# Changing a nanobody against a Bacillus site-specific integrase

Target, a Bacillus site-specific integrase (possibly a single domain): MKKSDIELEVFKIFLFEEGKRPNTVEDYSRHIRNFHQWLITEGGSIQEITRYDSQQYINFLSIQGNQATTITPKYSAILAYTKFIGKEELLTHIKRPEVRHIRNISPKSLSKKQRN

Starting nanobody, numbered sequentially along the chain: QVQLQESGGGLVQAGGSLRLSCAVSGSFSSINSMDWYRQAPGKQRELVASLFSDGDTYYADSVKGRFTITRDNAKNTVYLQMNSLKPEDTAVYYCHAEGRRGVSQGGGISYWGQGTQVTVSS

All structures and outcomes here come from computational prediction, not from measurement.

## Step 1: Ser50Arg

Problem: The binder's Ser50, in CDR2, hydrogen bonds to target Arg51. How does arginine compare?

Solution: It ranks worse, so the starting design remains the baseline. No reliable pose emerges, but a long, positive side chain beside Arg51 plausibly brings crowding and repulsion.

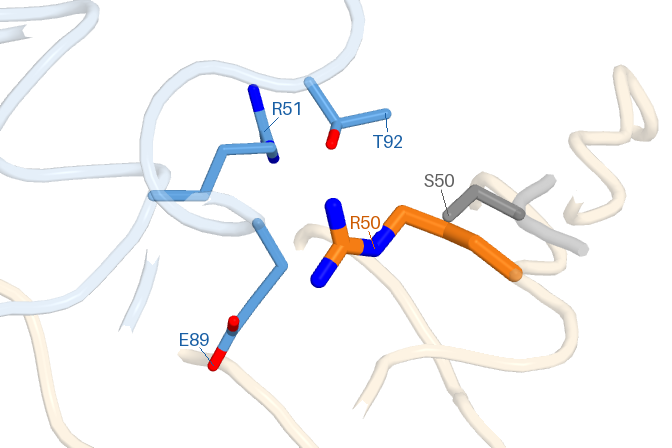
Ser50Arg near Arg51, Glu89 and Thr92, with the old side chain gray, the new one orange and target residues blue. In every panel, a dashed line is a polar contact in that particular model; a bond that most other predictions lack is treated as absent in the text.

## Step 2: Gly106Phe

Problem: Gly106, in CDR3, only grazes target Trp38, Leu39, Glu42, Gly44, Tyr52 and Asp53. What does phenylalanine do here?

Solution: The change is expected to reduce affinity and is dropped. The ring rests against Glu42 alone, perhaps too bulky and rigid to settle among the other residues.

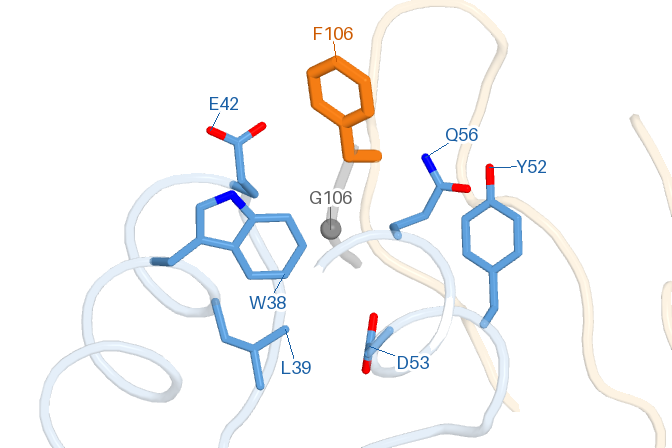
Gly106Phe with target Trp38, Leu39, Glu42, Tyr52, Asp53 and Gln56.

## Step 3: Gly102Ser + Gly106Leu

Problem: In CDR3, Gly102 has no lasting target contact, and Gly106 skims the patch around target Trp38 and Glu42. How do serine and leucine fare together?

Solution: The pair is predicted to strengthen binding and becomes the baseline. Leu106 packs against target Trp38 and Glu42, and its backbone hydrogen bonds to Glu42. Binder Gln105 gains contacts with target Thr41 and Glu42, and binder Ser110 with Glu48. Ser102 still makes no stable contact. Leucine may fit where the ring does not, though the credit cannot be divided between the changes.

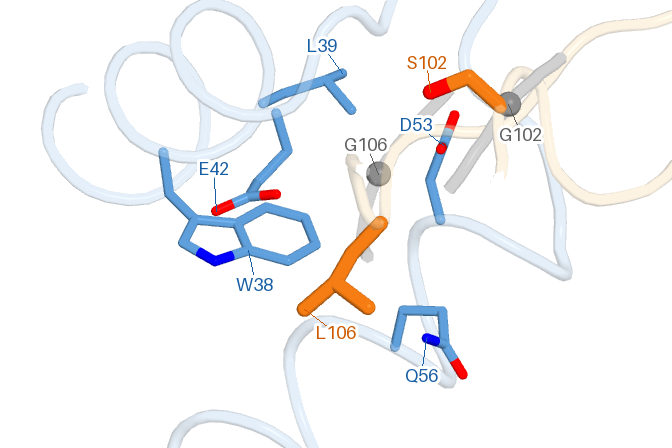
Gly102Ser + Gly106Leu with target Trp38, Leu39, Glu42, Asp53 and Gln56.

## Step 4: Leu106Asn + Ser110Tyr

Problem: Leu106 lies against target Trp38 and Glu42, while Ser110, also in CDR3, touches Glu48. What follows from asparagine and tyrosine?

Solution: This variant ranks far worse and is discarded. Asn106 hydrogen bonds to target Glu42 but leaves Trp38, while Tyr110 meets Thr50 and bonds to the Arg51 backbone. Binder Gln105 and Trp112 lose contacts, although binder Asp56 gains a salt bridge to target Lys95. Lost nonpolar packing may matter, but either change could be responsible.

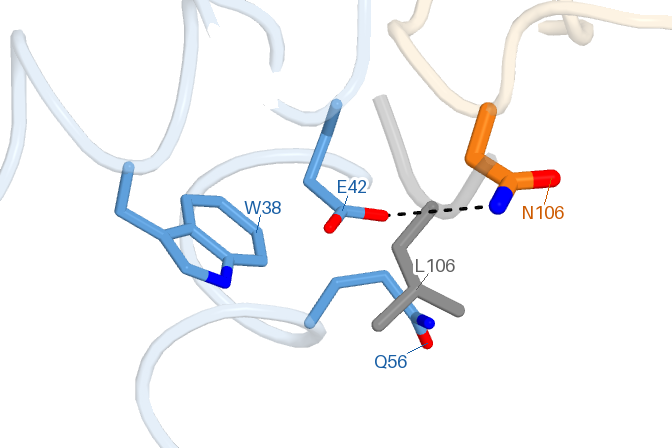
Leu106Asn with target Trp38, Glu42 and Gln56.

## Step 5: Ser50Tyr

Problem: What happens if tyrosine replaces Ser50, the small CDR2 residue bonded to target Arg51?

Solution: Binding is predicted to weaken, and serine stays. Tyr50 packs against target Arg51 and Thr92 and hydrogen bonds to the Glu89 backbone. These contacts apparently do not make up for losing serine's compact bond to Arg51.

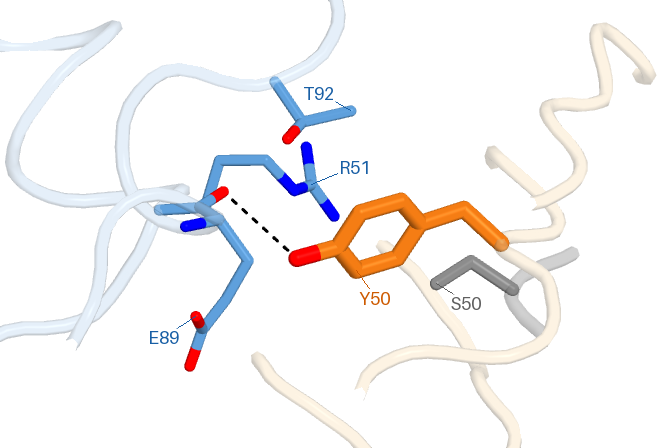
Ser50Tyr with target Arg51, Glu89 and Thr92.

## Step 6: Ser50Lys + Phe52Tyr

Problem: In CDR2, Ser50 bonds to target Arg51, and Phe52 rests on Arg51 and His93. How does a lysine and tyrosine pair compare?

Solution: The combination is predicted to be deleterious and is not kept. The pose shifts: Lys50 touches target Glu89, and the new tyrosine contacts Arg51, Thr92 and the Glu89 backbone. Target Arg51 trades binder Ser33 and Asp35 for Asp54 and Asp56. This rearrangement may be the cost, though neither change can be singled out.

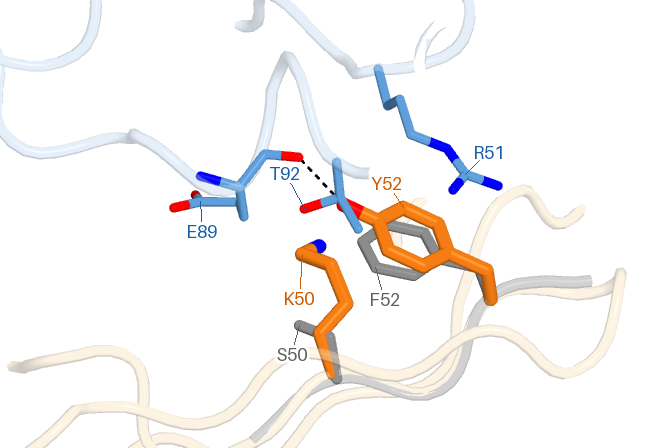
Ser50Lys + Phe52Tyr with target Arg51, Glu89 and Thr92, the old binder overlaid on the new pose.

## Step 7: Ser110Leu

Problem: Ser110, in CDR3, touches target Glu48. What is the effect of leucine?

Solution: The variant ranks worse, leaving the baseline unchanged. Leu110 lies against target Thr50 instead, and the hydrogen bonds from binder Gln105 to Thr41 and from binder Trp112 to Glu48 disappear. Both also vanish in the Tyr110 variant, suggesting that bulk here displaces the loop.

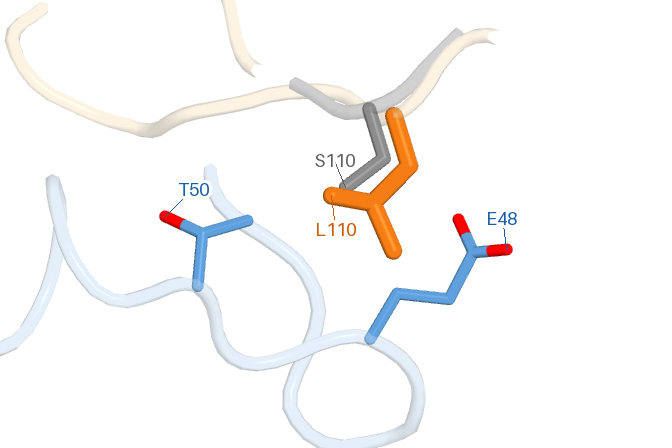
Ser110Leu with target Glu48 and Thr50.

## Step 8: Ser50His

Problem: Histidine, like serine, can form hydrogen bonds. How does it fare in place of Ser50, opposite target Arg51?

Solution: It is predicted to diminish binding and is set aside. His50 packs on Arg51 without the hydrogen bond. Binder Ser33 and Glu98 lose polar links to Arg51, and binder Leu47 leaves target Glu89. The ring probably crowds this network.

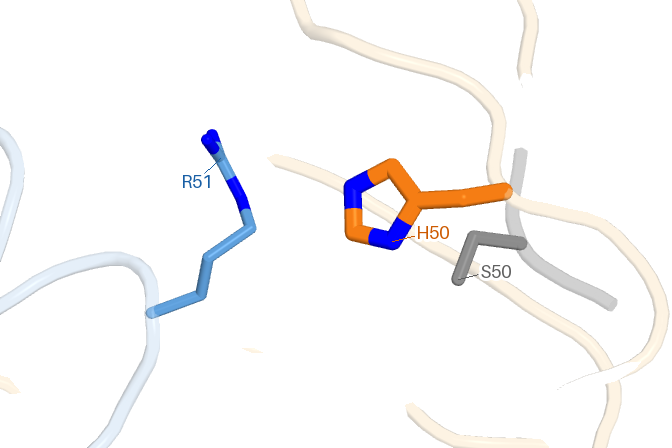
Ser50His with target Arg51.

## Step 9: Met34Val

Problem: Met34, in CDR1, makes no persistent contact with the target. What does valine do?

Solution: The change is expected to enhance affinity and joins the baseline. Val34 has no stable target contact either. Binder Glu98 gains packing on target Tyr52 but loses its salt bridge to Arg51, and binder Ser110 and Trp112 leave Glu48. These contacts do not explain the gain. Position 34 usually faces the nanobody core, so valine may alter how the loops are supported.

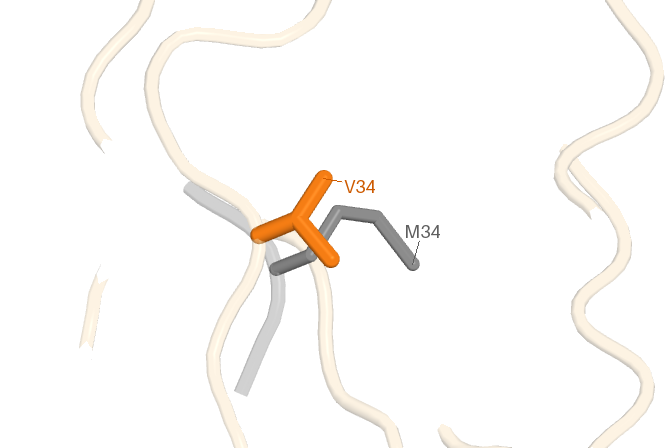
Met34Val, with no target residue near enough to draw.

## Step 10: Gly108Asp

Problem: The backbone of Gly108, in CDR3, hydrogen bonds to target Asp53. How does aspartate compare?

Solution: Affinity is expected to fall sharply, so glycine stays. The variant has no dependable pose. Repulsion from Asp53 is a plausible cause, as is the loss of glycine's backbone freedom.

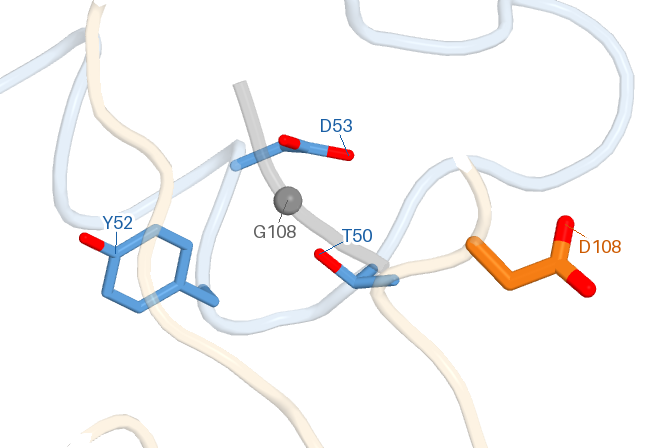
Gly108Asp overlaid on the earlier design's pose, with target Thr50, Tyr52 and Asp53.

## Step 11: Gln105Gly

Problem: Gln105, in CDR3, bonds to the backbone of target Thr41 and packs against Glu42. What happens without its side chain?

Solution: Removal is predicted to be beneficial, and Gly105 is carried forward. It only brushes Glu42, while binder Arg45, in the framework, gains a salt bridge to target Glu89. Glycine may let the loop adopt a shape worth more than glutamine's contacts.

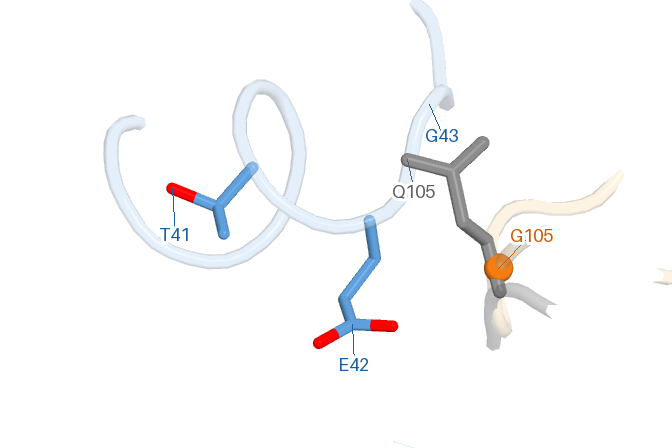
Gln105Gly with target Thr41, Glu42 and Gly43.

## Step 12: Leu106Ile

Problem: Leu106 packs against target Trp38 and Glu42 and bonds to Glu42 through its backbone. How does its isomer perform?

Solution: Isoleucine ranks far worse, and leucine is retained. Ile106 touches both residues, but the backbone hydrogen bonds are gone, as is binder Arg45's salt bridge to target Glu89. Branching next to the backbone probably hinders the loop shape that those bonds need.

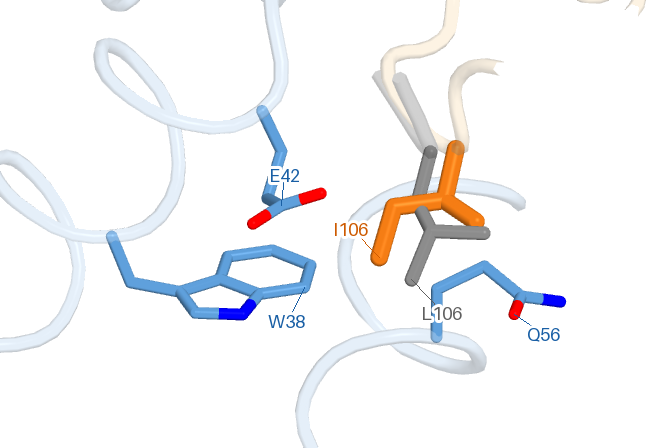
Leu106Ile with target Trp38, Glu42 and Gln56.

## Step 13: Ser50Asp

Problem: Ser50 hydrogen bonds to the positively charged target Arg51. What does a negative side chain do there?

Solution: Aspartate is predicted to weaken binding greatly and is dropped. Asp50 forms a salt bridge with Arg51 and bonds to target His93, but binder Phe52 loses its packing on Arg51, and binder Leu47 on Glu89. Burying another charge near binder Asp35 may be costly. With the larger replacements also faring worse, this site seems to suit a small, neutral residue.

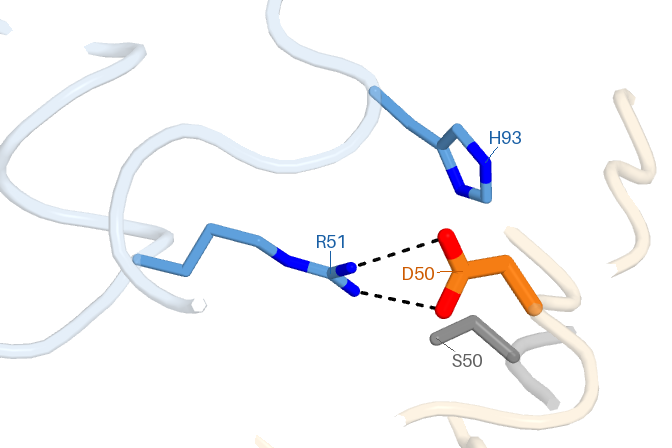
Ser50Asp with target Arg51 and His93.

## Step 14: Tyr58Thr

Problem: Tyr58, in CDR2, lies across target Thr92 and His93. What follows from threonine?

Solution: A large drop in affinity is expected, so tyrosine remains. Thr58 reaches only His93. Binder Leu47 also loses Thr92, and binder Arg45 its salt bridge. The broad ring likely holds this edge of the interface together.

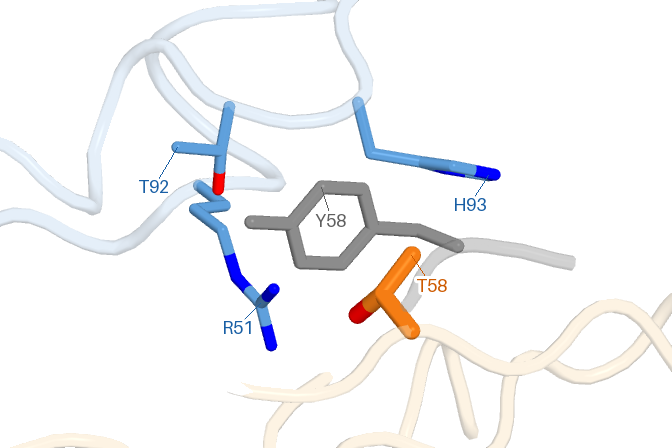
Tyr58Thr with target Arg51, Thr92 and His93.

## Step 15: Gly105Ser

Problem: Gly105 makes only glancing contact with target Glu42. How does serine compare?

Solution: It is predicted to be strongly deleterious and is not adopted. Ser105 bonds to the Glu42 backbone, and binder Ser110 and Trp112 regain target Glu48. However, binder Leu47, Tyr58 and Glu98 lose packing on target Thr92, His93 and Tyr52, respectively. Since glycine outranks both glutamine and serine, backbone freedom probably matters more here than a hydrogen bond.

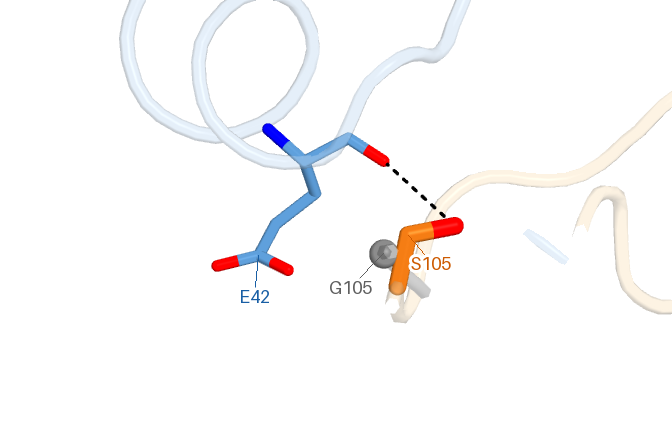
Gly105Ser with target Glu42.

## Step 16: Arg100His

Problem: Arg100, in CDR3, rests against target Tyr52. What is the effect of histidine?

Solution: Binding is predicted to diminish markedly, and the baseline holds. His100 still touches Tyr52, but binder Glu98 moves its packing from Tyr52 to Thr50. Binder Arg45 and Leu47 lose contacts, while Ser110 and Trp112 bond to target Glu48. Arginine's reach and charge may suit the aromatic ring better.

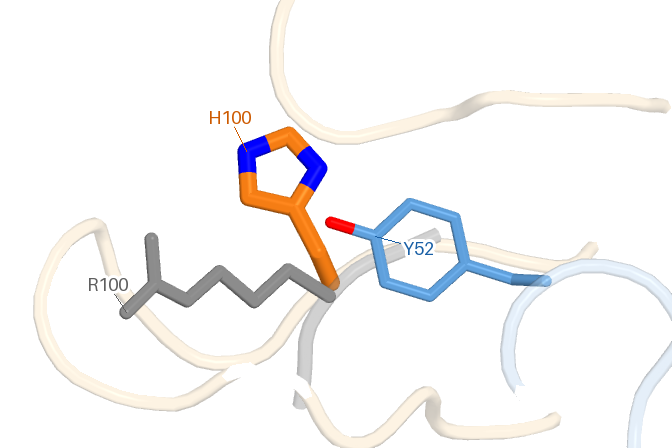
Arg100His with target Tyr52.

## Step 17: Arg100Ser

Problem: How does serine fare in place of Arg100, against the same target Tyr52?

Solution: It ranks worse, though less severely than histidine, and arginine stays. Ser100 still touches Tyr52, so the contacts alone do not explain the loss. Both results fit a preference for a long, positive side chain, with the histidine ring perhaps also disturbing its neighbours.

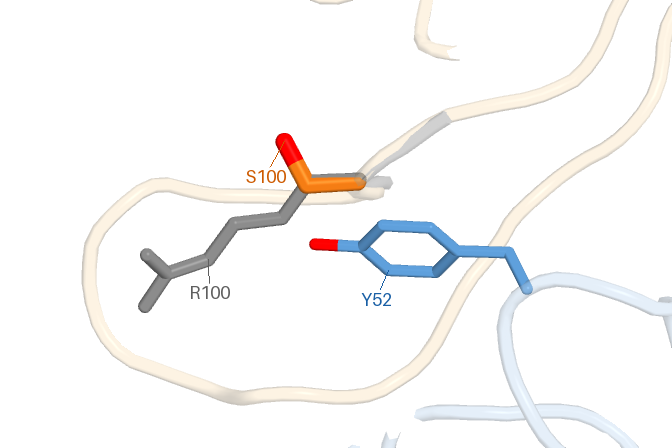
Arg100Ser with target Tyr52.

## The final design

The best design carries Met34Val + Gly102Ser + Gln105Gly + Gly106Leu. It ranks far better than the start, and its predicted interface is moderately confident.

Final sequence: QVQLQESGGGLVQAGGSLRLSCAVSGSFSSINSVDWYRQAPGKQRELVASLFSDGDTYYADSVKGRFTITRDNAKNTVYLQMNSLKPEDTAVYYCHAEGRRSVSGLGGISYWGQGTQVTVSS

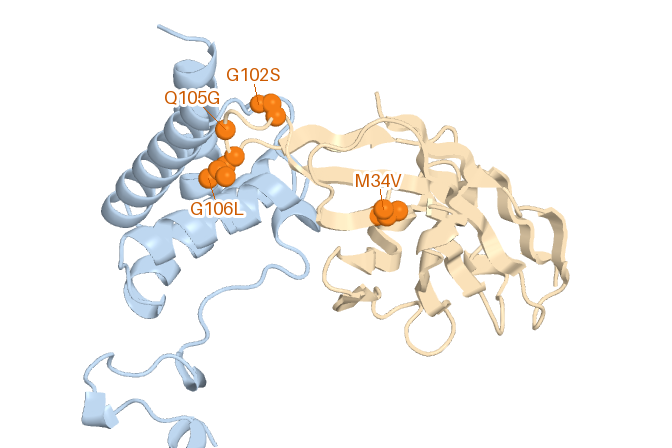
The final complex, with the target pale blue, the binder pale orange and side chains that differ from the start as orange spheres.

## What this target wants from a binder

Around target Arg51 and Tyr52, the predictions favor a small, neutral Ser50 and a long, positive Arg100, alongside binder Asn32, Asp35, Phe52 and Glu98. On the target loop holding Thr92, His93 and Lys95, they favor an aromatic Tyr58, with binder Leu47 adding packing and Asp56 a salt bridge. Framework Tyr37, Arg45 and Leu47 meet target Glu89.

In CDR3, the predictions favor Leu106 against target Trp38 and Glu42, with glycines at 105 and 108, apparently so that the backbone can bond to Glu42 and Asp53. Valine is preferred to methionine at 34, away from the interface, while Ser102 is never tested alone.

They disfavor bulk or charge at binder position 50, phenylalanine or isoleucine at 106, aspartate at 108, larger residues at 110, and shorter ones at 58 or 100. A new hydrogen bond or salt bridge is not enough by itself, as several variants gain one and still rank worse.